Mutating a minibinder against an FtsQ/DivIB domain protein

The target was the cell division protein FtsQ/DivIB C-terminal domain-containing protein from a Gammaproteobacteria bacterium.

Target sequence: MRIFLVICAFSISSCSMDYNLDSQSISIKYSKEGISHPSILEGKILSHLQKTDFTMEEELFLNSWISFFRTTSNLGNEVLVEVMEHKPVASLDNNRYLTQGGWIIEPEKENKTLNLIQLIGKDRKVNHLLDVASSIQTTLNFGSNYIVKIEDKGTNFLEATDNSGRKYRFTEENFRVQLERLEDFLLFELNSGIGDDIKYIDLRYKNALAVGYKNTEKTI

Starting binder sequence: NILPDNINNWFLEDDDPEPLTEFEGPGVVLNEDTKETTTATAKLDGTTLTVTVDGETYTRTNELQ

Predicted complex (target, then binder):
């Protein structure tokens, strides 16, 4: 049920506030189901349209879910605004997202659940971290586990976390060789049927890896 | 090709443990060419990795990457 909640501000018509959108009907059409709450998108667009400085358009796109909008007028004093939203591919730190277009945005709170991998590191490295996550995910595809977080901990240390909480520790410098070794271990784990409660797999050795197991005696 | 890789069961509870510099316990040796595995006992002391397989002991330098 999409809404004309037309804008209590407009219906006030008391738009005694300004000349800008006074006495005009404004209709907002979304190009697809939105991530943001419709009323927040509407408010941001209306606020932006009332500004006299159009050089701030980039700030709108970096600080909202709005990636693009277009206005059209007709003879009926009606203004149609078409809106497209960013397509997020990962979450970063609090309230920031990496978009499919390569933007880092800090939008308003989302109005639906987003199941996004988390990337923790310097902004300039987030695309690389996404590639790292993709490579590890390919190696994990034997089973049902998937990567939920990649963290660049600095000092040549990358840590991935999967959906079961298992951690995978790599160096950046030797990531590919270490990933091959991880694959060998995962095949060994699968074939041996050990099913052990593995807490972490540390690949940061030249010709070895270390496996940390969860200590279950703690609860007894 | 006797003792390239070890797998062990170190237990660490910390979120960000440093790589181990000391360890003694069970492990697995993988032959990288055949993919065959054998259980072993491994001891790590600094960069010296000692592996015992069927009563025979082998040593190598195993540096952190």
């Amino acid at each position: 049920m999409r809404i004309f909640l037309v804008i209590c501000a407009f219906s006030i018509s008391s738009c005694s506030m300004d000349y800008n959108l006074d006495s005009q009907s404004i209709s907002i059409k979304y190009s697809k189901e939105g991530i943001s709450h419709p009323s927040i998108l509407e408010g941001k667009i209306l606020s932006h349209l009332q500004k006299t400085d159009f050089t701030m358009e980039e700030e709108l796109f970096l600080n909202s879910w709005i990636s693009f909008f277009r206005t059209t007028s007709n003879l009926g004093n009606e203004v149609l605004v078409e809106v497209m939203e960013h397509k997020p591919v990962a979450s970063l730190d609090n309230n920031r997202y990496l978009t499919q277009g390569g933007w880092i945005i800090e939008p308003e709170k989302e109005n639906k659940t987003l199941n996004l991998i988390q990337l923790i590191g310097k902004d300039r490295k987030v695309n690389h971290l996404l590639d790292v996550a993709s490579s590890i995910q390919t190696t994990l595809n034997f089973g049902s586990n998937y990567i939920v977080k990649i963290e660049d901990k600095g000092t040549n240390f990358l840590e991935a976390t999967d959906n079961s909480g298992r951690k995978y520790r790599f160096t950046e410098e030797n990531f590919r060789v270490q990933l091959e070794r991880l694959e060998d271990f995962l095949l060994f784990e699968l074939n041996s049927g050990i099913g052990d409660d593995i807490k972490y797999i540390d690949l940061r050795y030249k010709n070895a890896l270390a496996v940390g197991y969860k200590n279950t005696e703690k609860t007894i | 090709n006797i003792l390239p890789d070890n797998i062990n069961n170190w237990f660490l509870e910390d979120d960000d443990p440093e790589p181990l510099t000391e360890f003694e316990g069970p492990g697995v040796v993988l032959n990288e060419d055949t993919k065959e595995t054998t259980t072993a006992t491994a001891k790590l002391d600094g960069t010296t990795l000692t592996v015992t397989v069927d009563g025979e002991t082998y040593t190598r330098t195993n540096e952190l990457q």

All structures and effects described here were predicted by computation, and none was measured in an experiment.

N8D/R60I left predicted binding about where it was in the starting design, the first template. Binder position 8, in strand 1, had no steady target contact as either residue. In strand 5, R60 had rested against target N207, which the shorter isoleucine only grazed. The binder shifted and its T61 gained a backbone hydrogen bond to N207, possibly offsetting the loss. Neither mutation was kept.

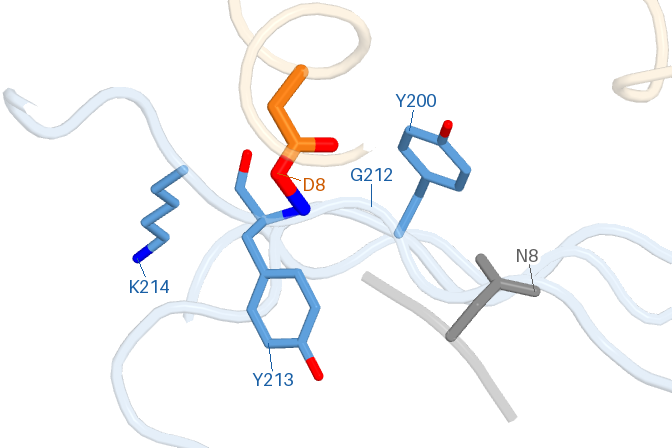
N8D near target Y200, G212, Y213 and K214, with the old side chain gray, the new one orange and target residues blue. The close-ups each come from a single predicted structure, whose polar contacts are dashed; the text goes by what most predictions agree on, which may be fewer bonds.

T37I/Q65N was predicted to bind worse and was dropped. Binder T37, in strand 3, had lain against target F188. The C-terminal Q65 had packed against target N174, Y205 and K206, hydrogen bonded to Q178 and paired its backbone with R204. Asparagine might be too short to span that site, but the variant gave no reliable pose, and either mutation could have been responsible.

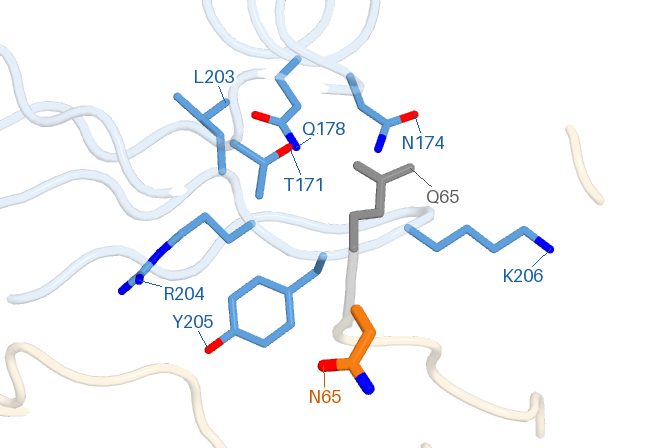
Q65N among target N174, Q178, R204, Y205 and K206.

L12E made little difference to computed binding. The binder shifted, but neither leucine nor glutamate at this strand 1 position touched the target steadily, which probably explained why a new charge was tolerated. The template stayed the same.

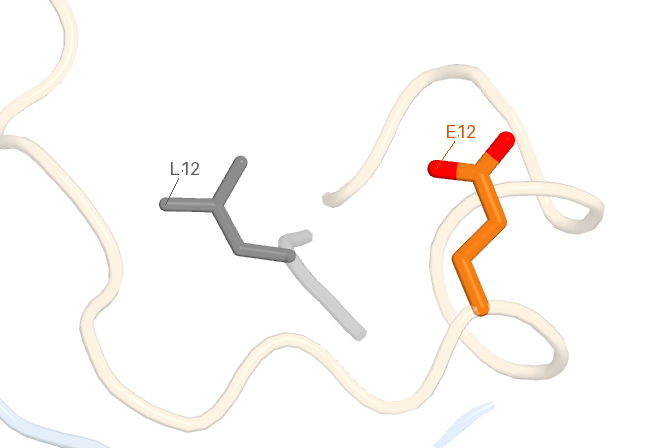
L12E, with no target residue close enough to be drawn.

With V28L/Q65A, computed binding went down, and the pair was discarded. Binder V28, in strand 2, had packed against target F188. A longer leucine could have crowded that ring, while alanine at 65 lacked the reach and amide needed to bond to target Q178. The model could not place the variant with confidence, so both explanations remained guesses.

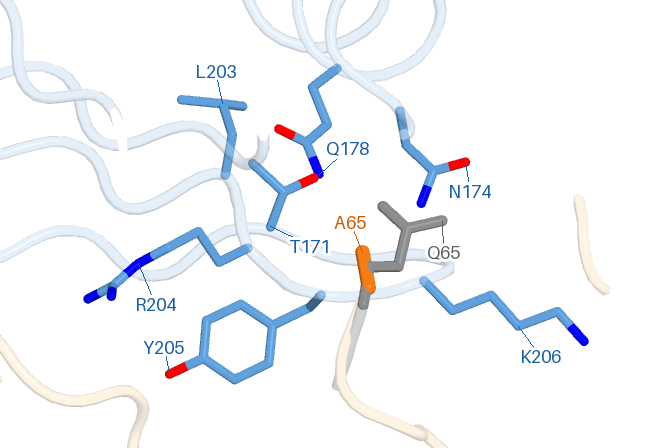
Q65A among target N174, Q178, R204, Y205 and K206.

E13Q/K35T came out behind in the prediction and was not kept. Binder E13, in strand 1, had only brushed target K218, whereas K35, in strand 3, had formed a salt bridge with D184 on a target helix. Short, neutral threonine could not replace that charge pair. This was the likelier cause, though the mutations were not separated and no dependable pose emerged.

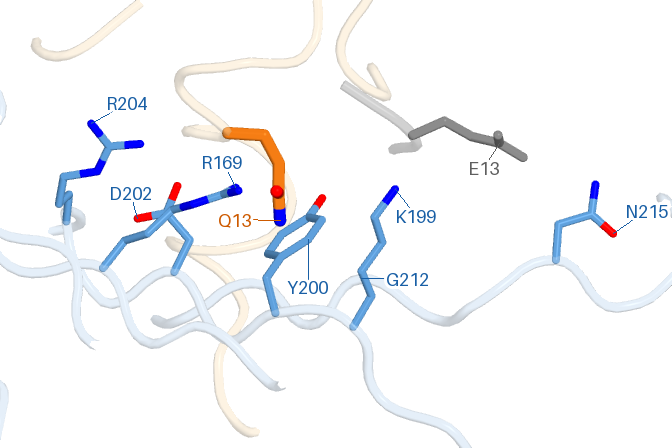
E13Q near target R169, Y200, D202 and R204.

Predicted binding was essentially unchanged by L12V/D14S. Neither binder position, one in strand 1 and one in the following loop, held a steady target contact before or after. Binder P26 came to lie against target I220 without evident benefit, and the template was retained.

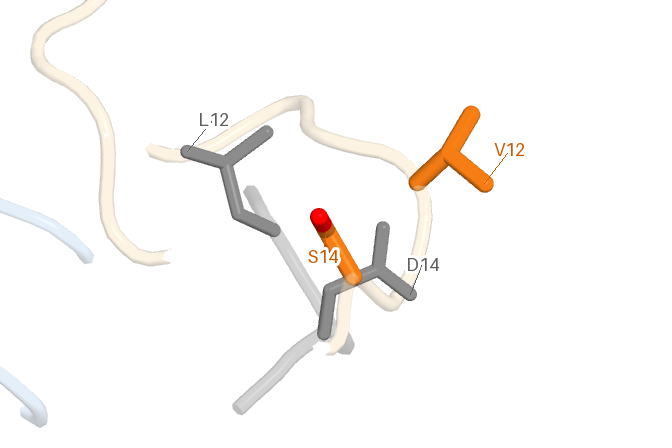
L12V and D14S, with no target residue near enough to be shown.

T37V was expected to hurt, and it was rejected. Valine has nearly the shape of threonine, with a methyl in place of the hydroxyl, so it might have seemed a good partner for target F188. Yet the variant had no trustworthy pose. Together with the earlier isoleucine variant, this suggested a role for the hydroxyl that the packing contact did not reveal.

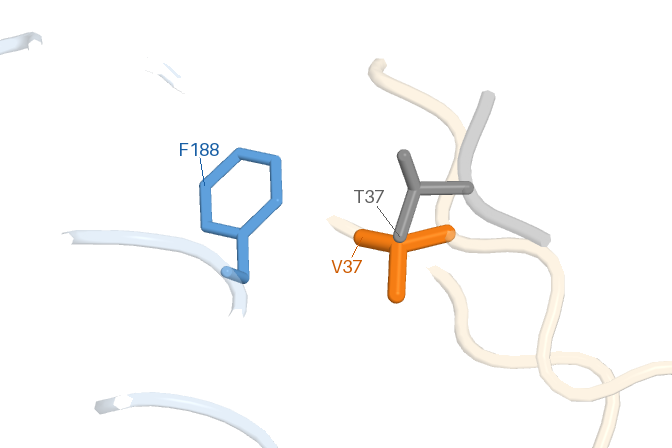
T37V beside target F188.

Predicted binding was weaker for P19L/L20K, which was set aside. In the binder loop after strand 1, P19 had packed against target R204 and Y205, and the backbone of L20 had hydrogen bonded to Y205. Lysine may have been unwelcome near positively charged R204, or leucine may have fitted poorly at 19. The pose was too uncertain to tell.

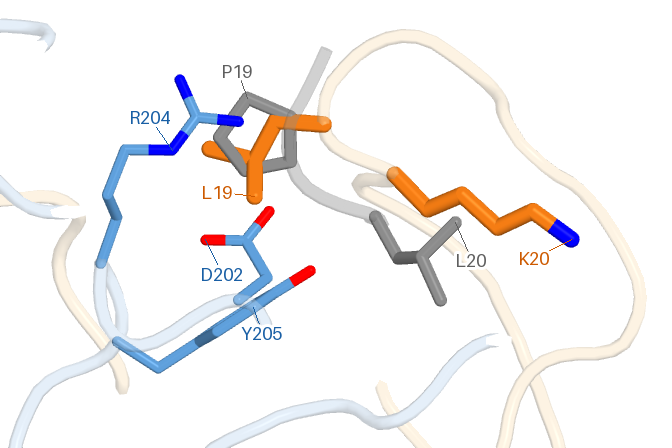
P19L and L20K near target D202, R204 and Y205.

L12P/Q65E was predicted to bind worse and was not carried forward. Binder L12 had no steady target contact, but proline lacks a backbone NH and could have disrupted strand 1. Glutamate put a charge where neutral Q65 had bonded to target Q178. With no reliable pose, neither effect could be singled out.

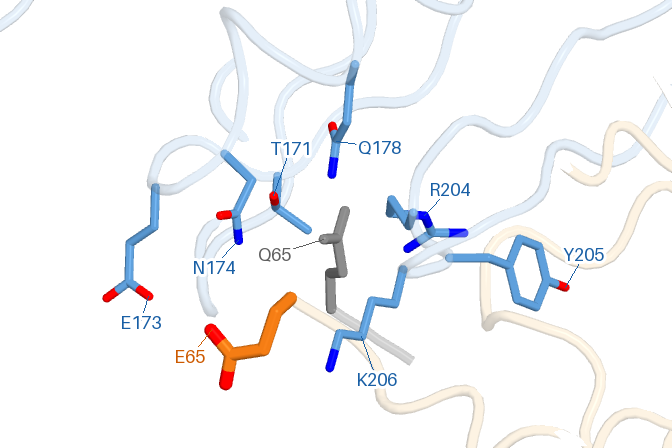
Q65E among target E173, N174, Q178, R204 and Y205.

N6V/D16L came out level with the template in the prediction. Both binder loop positions had lacked steady target contacts. V6 now paired its backbone with target N207 and L209, and the backbone of L16 bonded to R169. Binder N8 also paired with target L209 and V211, and N9 bonded to Y213. The added bonds brought no clear predicted gain, and the pair was left out.

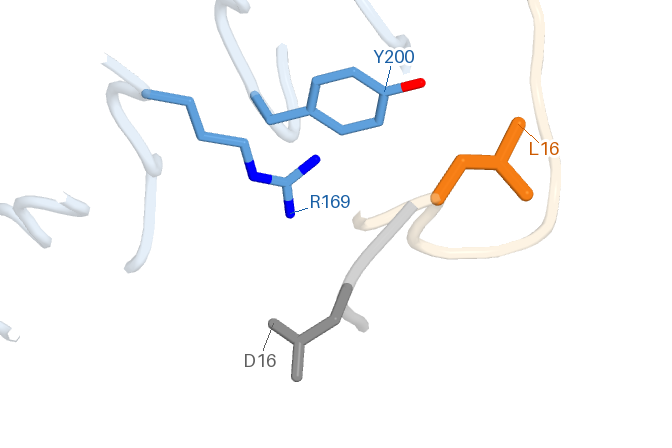
D16L beside target R169 and Y200.

W10Y/L20V came out ahead in the prediction and became the template. In binder strand 1, W10 had grazed target L209, and the smaller tyrosine made no steady contact. In the loop, V20 kept the backbone hydrogen bond that L20 had made to target Y205. The contacts did not explain the gain or assign it to either mutation.

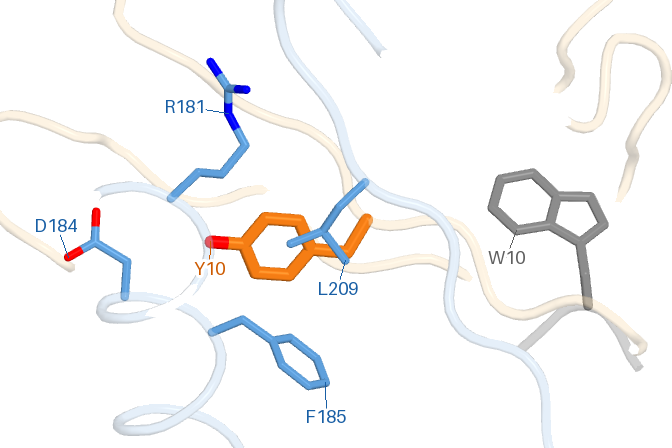
W10Y near target R181, D184, F185 and L209.

Computed binding went down with N62V/Q65E, so the template stood. Binder N62, in the C-terminal loop, had hydrogen bonded to the backbone of target K206 and N207. Valine, with no polar side chain, only skimmed K206 and A208. The pose shifted, and E65 kept the glutamine's contacts while adding a salt bridge to target R181 and a backbone bond to N174. The lost asparagine bonds may have outweighed these additions.

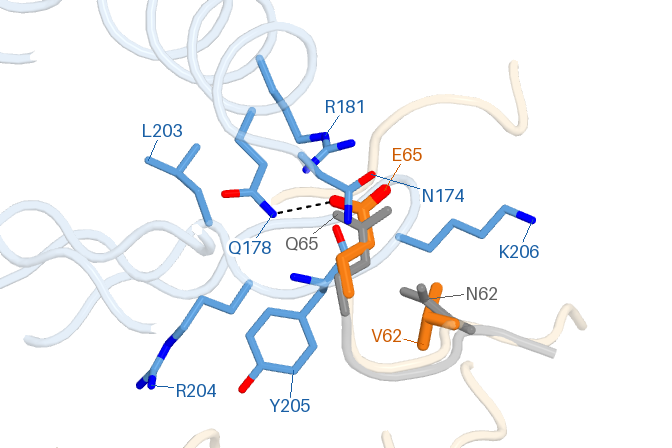
Q65E and N62V near target N174, Q178, R181, Y205 and K206.

N9V/E13L was expected to help, and it was adopted as the template. Neither strand 1 position had held a steady target contact. Now binder V9 paired its backbone with target N207 and L209, while L13 paired with V211 and Y213 and packed against A210. Binder Y10 reached target F188, L12 reached I220, and the backbone of D5 bonded to N207. Hydrogen bonds from binder D16, P17 and N62 to target R169, R204 and N207, respectively, were lost. Valine favors strands and leucine suits a nonpolar neighbor like A210, so together they probably helped strand 1 lie along the target's strand.

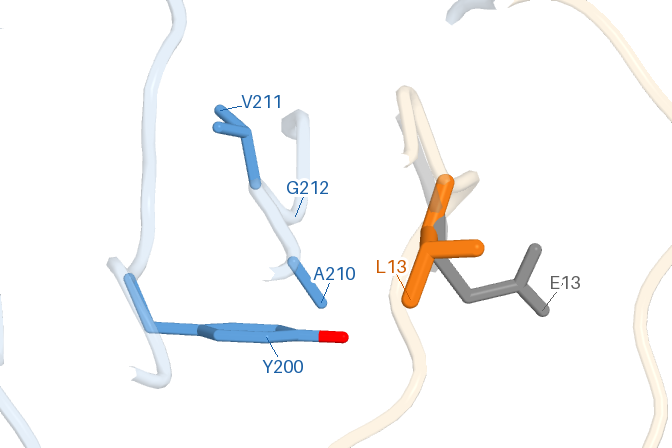
E13L beside target Y200, A210, V211 and G212.

K35R was predicted to bind far worse and was discarded. Binder K35 had both packed against target D184 and formed a salt bridge with it. Arginine preserved the charge, yet no convincing pose was found. Since threonine had also appeared in a losing variant, the site seemed to need lysine's slim shape as well as its charge.

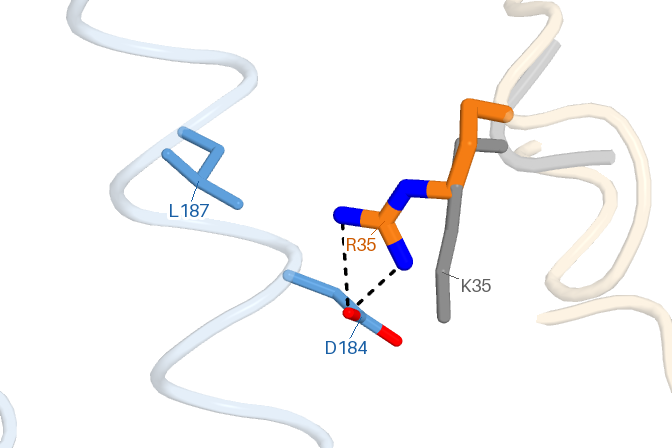
K35R near target D184 and L187.

R60M/L64E fell far behind in the prediction and was dropped. In this template, binder R60 hydrogen bonded to the backbone of target N207, and L64, near the C terminus, packed against Y205. Methionine could not donate that bond, and glutamate put a charge where a nonpolar group had met the ring. Either could have mattered, as the pose was unresolved.

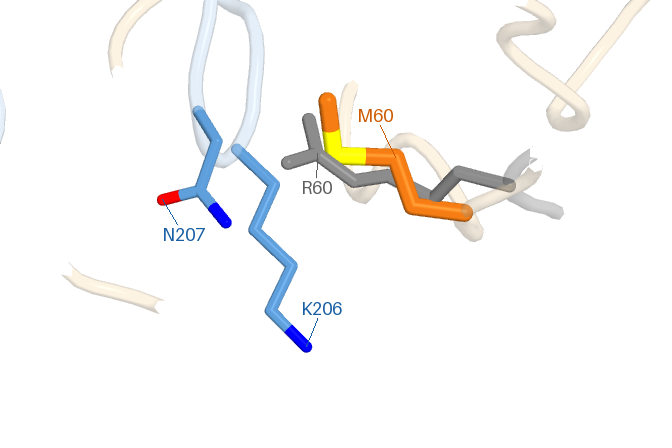
R60M beside target K206 and N207.

Predicted binding was much weaker with R60Y/Q65E, which was also rejected. Tyrosine replaced the flexible binder arginine that had reached the backbone of target N207. Glutamate replaced the glutamine lying against target N174, Y205 and K206. The variant could not be placed reliably, leaving each mutation's share unknown.

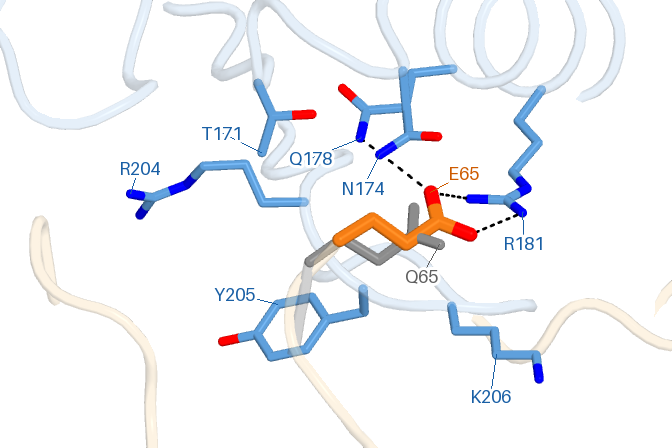
Q65E among target N174, Q178, R181, R204, Y205 and K206.

R60N sent computed binding sharply down, and the template was kept. The shorter asparagine lost the bond to target N207 and made no steady contact. Binder L12 also lost its packing on target I220, and L13 its backbone pairing with Y213, suggesting that R60 helped hold strand 1 in place. Isoleucine had been tolerated here alongside N8D, but in the starting design R60 had only packed against N207.

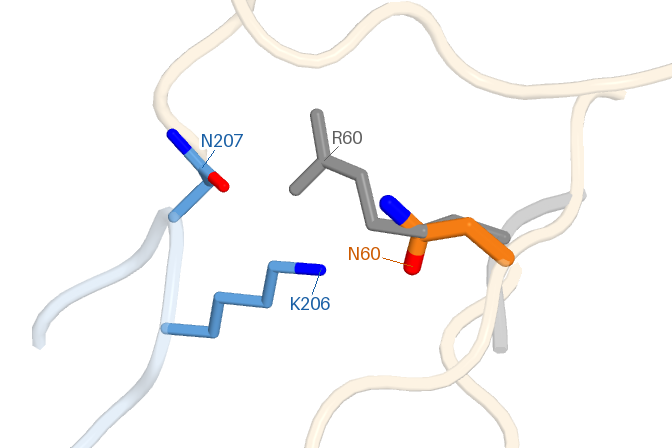
R60N beside target K206 and N207.

P19I was predicted to bind far better and became the template. Binder P19 had packed against target R204 in the preceding template, whereas isoleucine packed against Y205, and the backbone of neighboring E18 now bonded to R204. Binder N8 traded a hydrogen bond with target R181 for one with the backbone of A208, and F11 moved from target Y205 to A208. A branched nonpolar side chain on the tyrosine ring may have let the loop and strand 1 settle together. Leucine here had come out behind, but with L20K and on an earlier template.

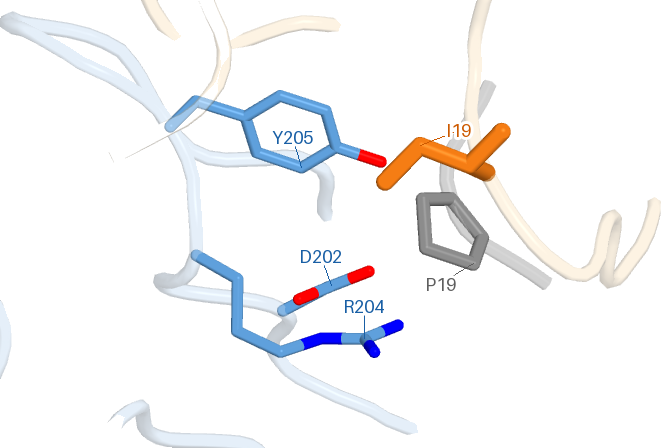
P19I near target D202, R204 and Y205.

The best design overall carried N9V, W10Y, E13L, P19I and L20V. It had a confidently modelled interface and was predicted to bind far better than the start.

Final binder sequence: NILPDNINVYFLLDDDPEIVTEFEGPGVVLNEDTKETTTATAKLDGTTLTVTVDGETYTRTNELQ

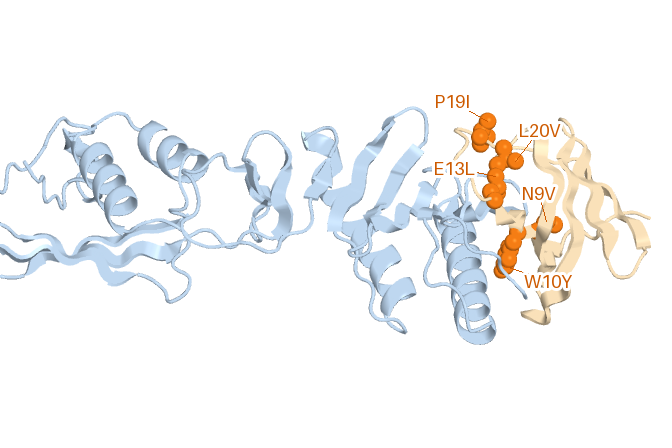
The final complex, with the target pale blue, the binder pale orange and side chains that differ from the start as orange spheres.

Against this target, the predictions favored a binder strand whose backbone pairs along target N207 to Y213, with nonpolar or aromatic side chains at binder positions 9 to 13. In the best design, Y10 covered target F185, F188 and L209, F11 and L13 lay against A210, and L12 met V211, Y213 and I220. Target Y205 was a second center of contact, favoring isoleucine at binder 19, with V20 and L64 packed beside it.

Elsewhere, the predictions favored keeping binder K35 for target D184, T37 for F188 and a long, hydrogen-bonding R60 for the backbone of N207. Binder V28, N62 and Q65 also seemed worth retaining, though they were changed only in pairs. The predictions argued against shortening R60 once it bonded to the target, against seemingly conservative swaps such as K35R and T37V, and against assuming that extra contacts alone improve a design.